# Designing a nanobody against a clostridial flavin reductase family protein

The target is a flavin reductase family protein from Clostridia.

Target sequence: MSFKEIPTKSLMFNPFSMIEDDWFLITAEYDGKTSTMTAASGALGHMFRKNVAYINIRPTRYTKSFVDQAGEFSLSFFKNTPENKKILGYLGNTSGRDENKIERCGLTLNKHDGIPYFEEAHTVFLCRNLYCSPYKETDFVNKQTESDYYPLKDYHDMYIADIFRTLVPA

Starting nanobody, numbered sequentially along the chain: QVQLQESGGGLVQPGGSLRLSCAASGTTYGLFDMGWYRQAPGKERELVASILMEGKTKYAESVEGRFTISRDNVKNTLYLQMNSLKPEDTAMYYCRDFFRLSWGQGTQVTVSS

In silico complex, binder last:
């Protein structure tokens, strides 16, 4: 399946449903290897005079080192179907150290600008790292939020990334 | 939307073992970030074990080495294997789905001679 670039501002989708309902795969390549992880948390917006994505990655996730070392990654969004959720469930729960998980999941890797993405996505963002910082215990103004999501203090690193390409199926 | 139901609690002597189960319904994608909490009378609810995406587990210091969390995404069931039980492990145990912020109703564990 071929993909075409569109202006990011021409997207007609609701970012809330894209993130909460469609979910996405964070995918990066470094040193000839590709890693991916499932995510359903983040944000889309405009900041630093750029279209940006906010994503969260725990330091313990295998994909994190790929995102950090490559400095670039893709976000691949999938239509909310039972079939896609099963695949995303598998990819989210299988370590990227299992190098066969991408092959076994039935998705097809492609590349654009040297960045891997999945052909079965309905929308792909190609991203470059701009900012990365761990969430800090002392920065949670609402303590219930911190206690709900981080009772073992296993905070995510928050990334802000430049969406420099937006791709959709041709 | 996800409904969680715990089972496997009961009365056990110190040094004994129990296995808790948490059956999930209403999910088509399996279990992601899940945890077991406990609450003793008069105390705050505390997380004792979690299992995250990619299978990473974490344990509270008070249970590390004695408790094991696991999940079966074919059966959509979360487990807590509790070994070498102590009186201070006496509590109501709750299953939590961190992804959808759902709670189970709880199962009582009582460790008493």
């Amino acid at each position: 399946m071929s993909f075409k670039e569109i202006p990011t501002k021409s997207l007609m989708f609701n970012p809330f449903s894209m993130i909460e309902d469609d979910w996405f795969l964070i995918t990066a390549e470094y040193d000839g290897k590709t890693s991916t992880m499932t995510a359903a948390s983040g944000a889309l917006g405009h900041m630093f005079r750029k279209n940006v994505a906010y994503i969260n990655i725990r330091p313990t996730r295998y994909t994190k080192s790929f995102v950090d070392q490559a400095g670039e990654f893709s976000l691949s969004f999938f239509k909310n179907t039972p079939e896609n959720k099963k695949i995303l469930g598998y990819l989210g729960n299988t370590s990227g150290r299992d190098e066969n998980k991408i092959e076994r999941c039935g998705l097809t890797l492609n590349k654009h600008d040297g960045i891997p993405y999945f052909e079965e996505a309905h929308t792909v963002f190609l991203c470059r790292n701009l900012y990365c910082s761990p969430y800090k215990e002392t920065d949670f103004v609402n303590k219930q939020t911190e206690s709900d999501y981080y009772p073992l203090k296993d905070y995510h690193d928050m990334y802000i990334a430049d969406i420099f390409r937006t791709l959709v199926p041709a | 939307q996800v409904q969680l139901q715990e089972s496997g609690g009961g009365l056990v002597q110190p040094g004994g073992s129990l296995r808790l189960s948490c059956a999930a319904s209403g999910t088509t994608y399996g279990l992601f970030d899940m945890g077991w909490y406990r609450q003793a009378p008069g105390k705050e609810r505390e997380l004792v074990a979690s299992i995250l995406m990619e299978g990473k587990t974490k344990y509270a210091e008070s249970v590390e080495g004695r408790f094991t969390i696991s999940r079966d995404n074919v059966k959509n069931t979360l487990y807590l294997q509790m070994n070498s039980l102590k009186p201070e492990d006496t509590a109501m145990y709750y299953c939590r789905d961190f992804f959808r912020l759902s709670w189970g109703q709880g199962t009582q564990v009582t460790v008493s001679s």

All structures and binding effects here are computational predictions, with no experimental measurements behind them.

## Design 1: L52Q

Leu52, in the nanobody's CDR2, rests against target Arg58. Changing it to glutamine is predicted to be helpful, and this design becomes the current lead.

Gln52 keeps that contact and adds hydrogen bonds to target Thr60 and Asp154. Nearby, binder Glu54 gains a hydrogen bond to the target's Tyr62 backbone and a salt bridge to its Lys101. An amide can both donate and accept hydrogen bonds, which probably suits this polar patch better than a hydrocarbon does.

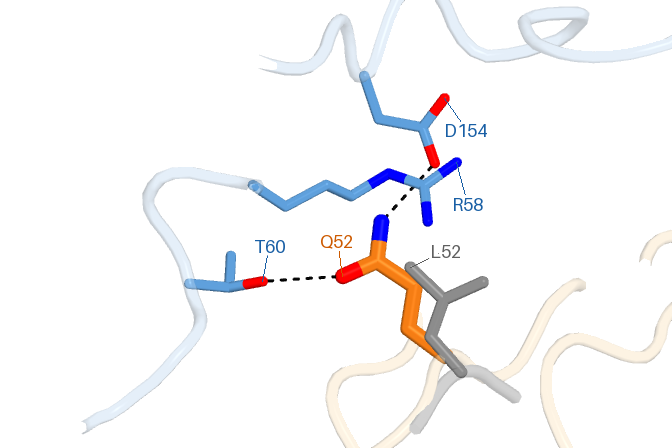
L52Q beside target Arg58, Thr60 and Asp154, with the old side chain in gray, the new one in orange and target residues in blue. Each close-up shows one of several predicted models, with close polar atoms joined by dashes; the discussion ignores those that don't recur across predictions.

## Design 2: F99W

In CDR3, Phe99 lies against target Trp23 and Ala40. Tryptophan here is predicted to be harmless but no real improvement, so the lead keeps phenylalanine.

Trp99 retains both partners and reaches target Ala39, while small gains and losses occur in CDR2. The site appears to have room for a larger aromatic ring without rewarding it.

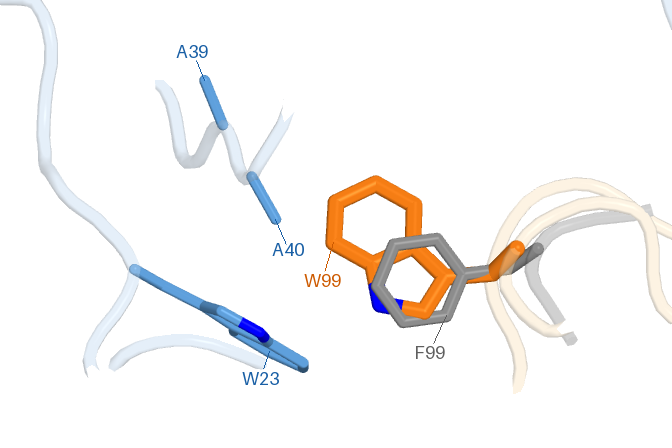
F99W with target Trp23, Ala39 and Ala40.

## Design 3: Q52R

The lead's Gln52 touches target Arg58 and hydrogen-bonds to Thr60 and Asp154. Arginine in its place is predicted to be very harmful and is not kept.

Arg52 forms a salt bridge with Asp154, but it loses the Thr60 bond and brings a positive charge close to Arg58. Binder Met53 and Glu54 also lose contacts. Repulsion and a disturbed loop probably outweigh the new ion pair.

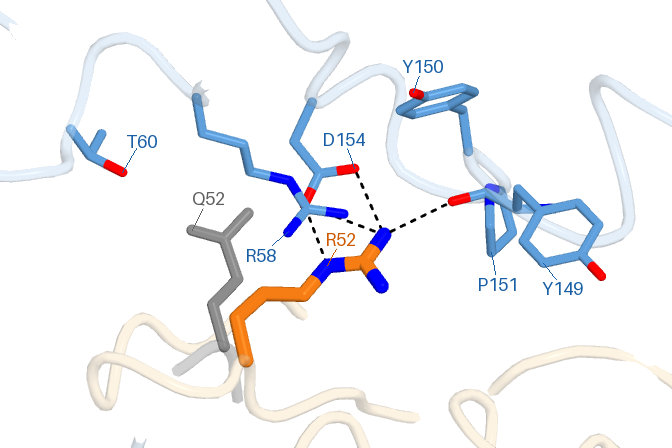
Q52R among target Arg58, Thr60 and Asp154.

## Design 4: L101G

This mutation removes the side chain of CDR3 Leu101, which leans on target Tyr149. The change is predicted to be highly harmful, and leucine stays.

Gly101 makes no stable contact with the target, and more distant interactions disappear too, including that of binder Tyr29 with target Trp23. Losing a hydrophobic contact while making the backbone more flexible may unsettle the whole interface.

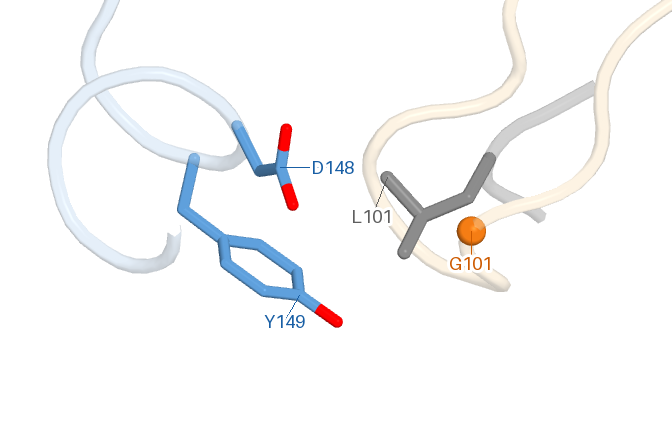
L101G near target Asp148 and Tyr149.

## Design 5: M53E

Met53 of CDR2 sits against target Arg61. Replacing it with glutamate is predicted to be harmful, leaving the current lead in place.

The new contacts look attractive, since Glu53 forms salt bridges with target Arg58 and Arg61. However, neighboring Glu54 loses its backbone hydrogen bond to target Asn93 and its salt bridge to Lys101. Adjacent acids may interfere with each other, and stripping water from a charge can cost more than pairing it returns.

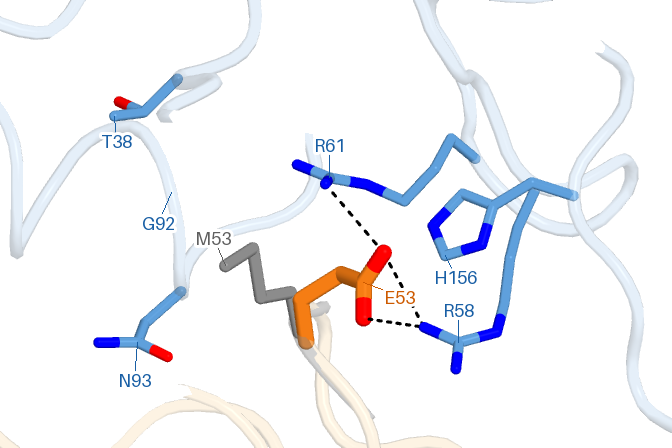
M53E with target Arg58 and Arg61.

## Design 6: Y29S

Tyr29, in CDR1, contacts target Trp23 and Lys85. A switch to serine is predicted to be harmless, with no clear advantage, so the lead is unchanged.

Ser29 still touches both residues, and binder Thr28 gains a hydrogen bond to the backbone of target Pro82. The large ring seems dispensable, although that new bond may be compensating for its loss.

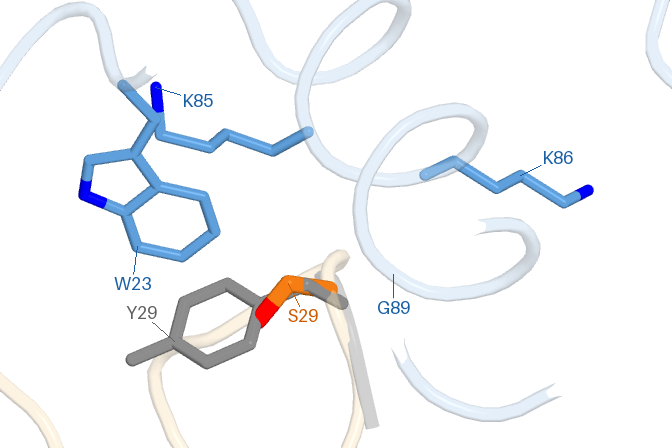
Y29S beside target Trp23 and Lys85.

## Design 7: Q52E

Here an acid replaces the amide of Gln52, which contacts target Arg58, Thr60 and Asp154. The mutation is predicted to be harmful, and glutamine remains in the lead.

Glu52 holds only the hydrogen bond to Thr60, and it forms no salt bridge with Arg58. Its negative charge is probably unwelcome near Asp154. With target charges of both signs close by, position 52 seems best served by a neutral polar group.

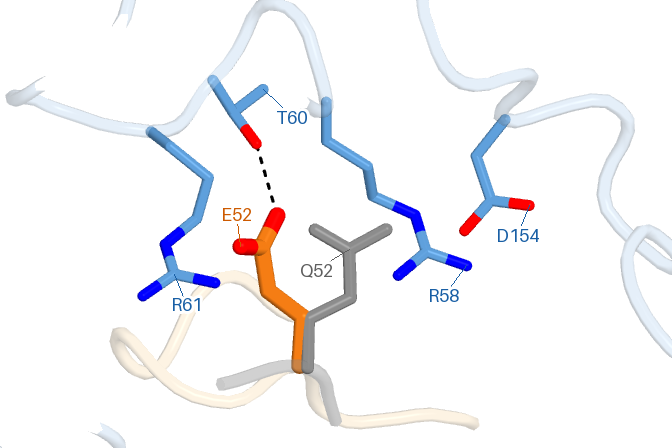
Q52E among target Arg58, Thr60, Arg61 and Asp154.

## Design 8: E54L

In the lead, Glu54 forms salt bridges with target Arg61, Arg97 and Lys101, hydrogen-bonds to the backbones of Tyr62 and Asn93, and touches Thr94 and Ser95. Substituting leucine is predicted to be severely harmful, so the mutation is dropped.

Leu54 still lies against Arg61 and the stretch from Asn93 to Ser95, but all those polar bonds are gone. Binder Gln52 also lets go of target Arg58 and Thr60. The carboxylate likely anchors CDR2 in this basic patch, a job that shape alone cannot do.

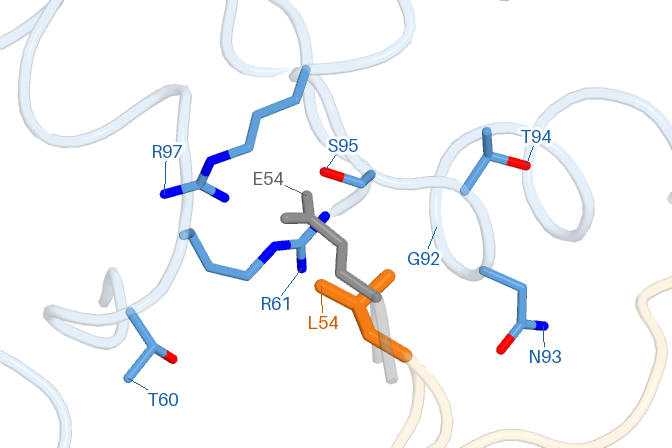
E54L with target Arg61, Asn93, Thr94, Ser95 and Arg97.

## Design 9: Y29F

This mutation deletes only the hydroxyl of Tyr29, the binder residue next to target Trp23 and Lys85. It is predicted to be harmful, and the lead retains tyrosine.

Phe29 touches the same residues, so the contacts do not explain the result. Since serine is tolerated, the position may prefer some polar character, though no hydrogen bond from its hydroxyl is seen.

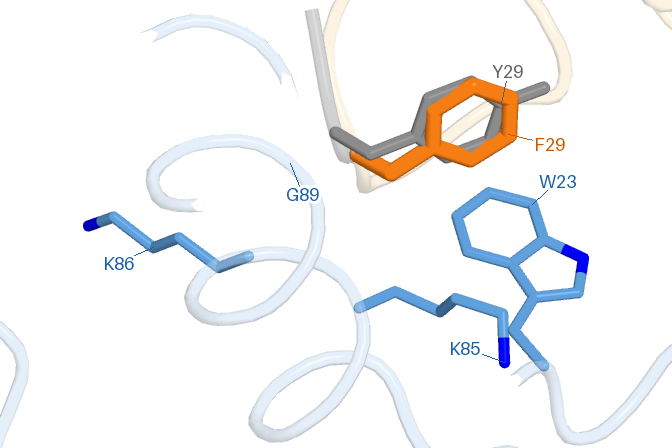
Y29F beside target Trp23 and Lys85.

## Design 10: F99M

The ring of binder Phe99, which meets target Trp23 and Ala40, gives way to methionine. This is predicted to be harmful and is not carried forward.

Met99 loses Trp23 and only grazes Ala40, while binder Glu54 loses its backbone bond to target Asn93. A slender, flexible chain probably cannot supply the broad face that phenylalanine or tryptophan offers.

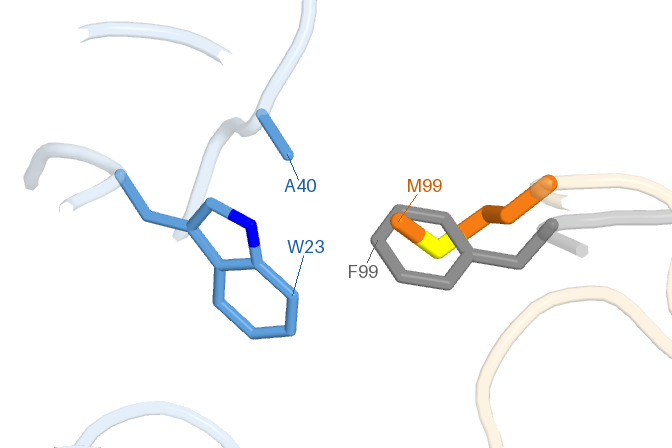
F99M with target Trp23 and Ala40.

## Design 11: L101I

Binder Leu101, in contact with target Tyr149, becomes its isomer isoleucine. The swap is predicted to be very harmful, and the lead stands.

Ile101 still touches Tyr149, yet CDR2 loses hydrogen bonds to target Thr60, Tyr62 and Asn93. Branching closer to the backbone may reshape CDR3 and shift how the nanobody sits. Together with the glycine result, this suggests that leucine's particular shape matters.

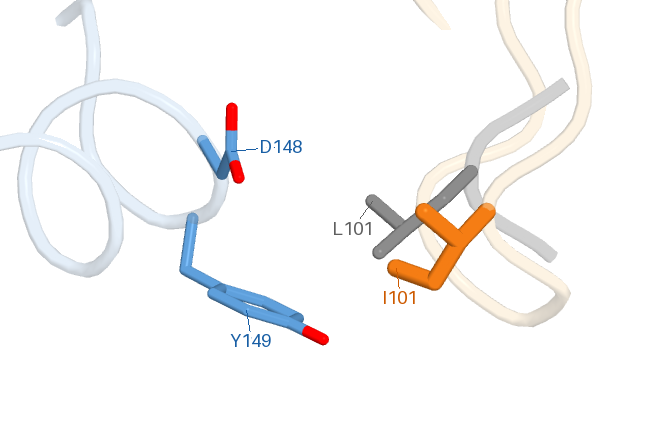
L101I near target Asp148 and Tyr149.

## Design 12: F32R

Phe32 of CDR1 nestles against target Trp23, Gly89 and Asn93. Arginine at this position is predicted to be strongly harmful, so phenylalanine stays.

The model cannot place this design on the target reliably, so no new contacts can be described. Plausibly, a long, charged side chain is a poor substitute for a nonpolar ring on this uncharged surface.

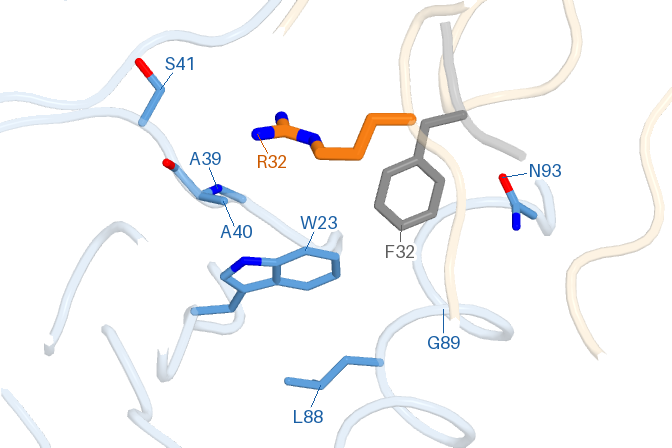
F32R with target Trp23, Gly89 and Asn93.

## Design 13: F99L

Leucine now replaces binder Phe99 at its contact with target Trp23 and Ala40. The mutation is predicted to be highly harmful and is set aside.

Leu99 misses Trp23 and merely brushes target Ala40 and Tyr149. Binder Glu54 also loses its bonds to target Asn93, Arg97 and Lys101. As with methionine, hydrophobicity without a ring appears insufficient.

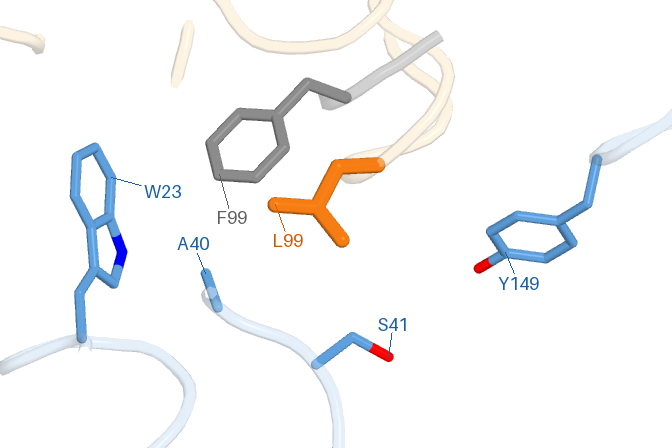
F99L among target Trp23, Ala40 and Tyr149.

## Design 14: F98M

Phe98, in CDR3, rests on target Pro151. Methionine here is predicted to be helpful, and this design, carrying L52Q and F98M, becomes the current lead.

Met98 touches the same proline, and no other contact changes account for the gain. A flexible side chain may simply settle against Pro151 more comfortably than a rigid ring.

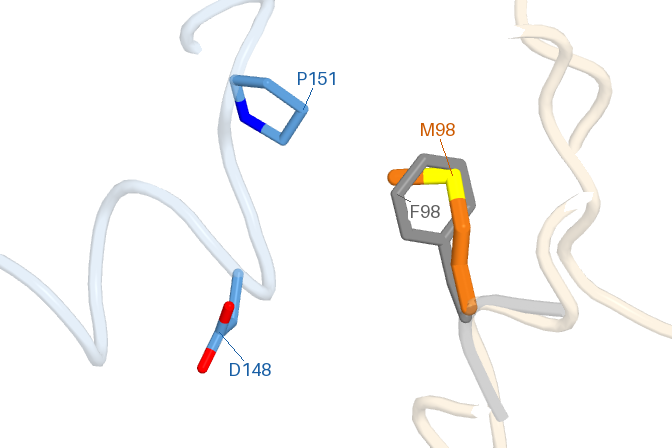
F98M near target Asp148 and Pro151.

## Design 15: F99V

In the new lead, Phe99 still contacts target Trp23 and Ala40. Shortening it to valine is predicted to be severely harmful, and the lead is retained.

Val99 reaches neither residue and makes only a glancing contact with target Tyr149. Binder Thr28 loses its contact with target Pro82, and binder Gln52 its bond to target Thr60. Every non-aromatic residue tried here loses Trp23, which suggests that a ring is needed to reach it.

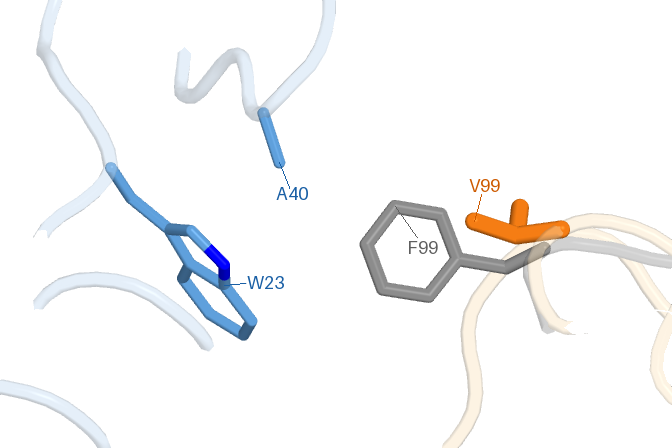
F99V with target Trp23 and Ala40.

## What this target wants from a binder

The best design overall is Design 14, which combines L52Q and F98M. It is predicted to bind far better than the starting nanobody, and its modelled interface carries moderate confidence.

Final sequence: QVQLQESGGGLVQPGGSLRLSCAASGTTYGLFDMGWYRQAPGKERELVASIQMEGKTKYAESVEGRFTISRDNVKNTLYLQMNSLKPEDTAMYYCRDMFRLSWGQGTQVTVSS

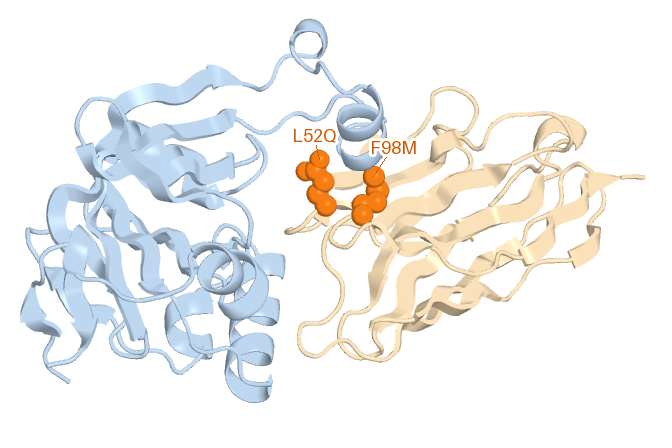
The whole final complex, with the target in pale blue, the binder in pale orange and the mutated side chains as orange spheres.

In CDR2, the predictions favor matching the target's polar pattern. Binder position 52 does best with neutral glutamine among target Arg58, Thr60 and Asp154, and position 54 with glutamate facing Arg61 and Arg97. Methionine is preferred to a further acid at 53.

Around target Trp23, they favor aromatic rings: phenylalanine at binder position 32, and phenylalanine or tryptophan at 99. Position 29 accepts tyrosine or serine. Along CDR3, methionine at 98 suits target Pro151, and leucine at 101 suits Tyr149. The salt bridges from binder Asp33 to target Arg58 and from binder Arg96 to target Asp148 persist, but their importance is untested.

The predictions argue against either charge at binder position 52, arginine at 32, leucine at 54, phenylalanine at 29, non-aromatic residues at 99, and glycine or isoleucine at 101. A new salt bridge or a conservative swap is no guarantee of benefit, so judge each mutation by what happens across the whole modelled interface.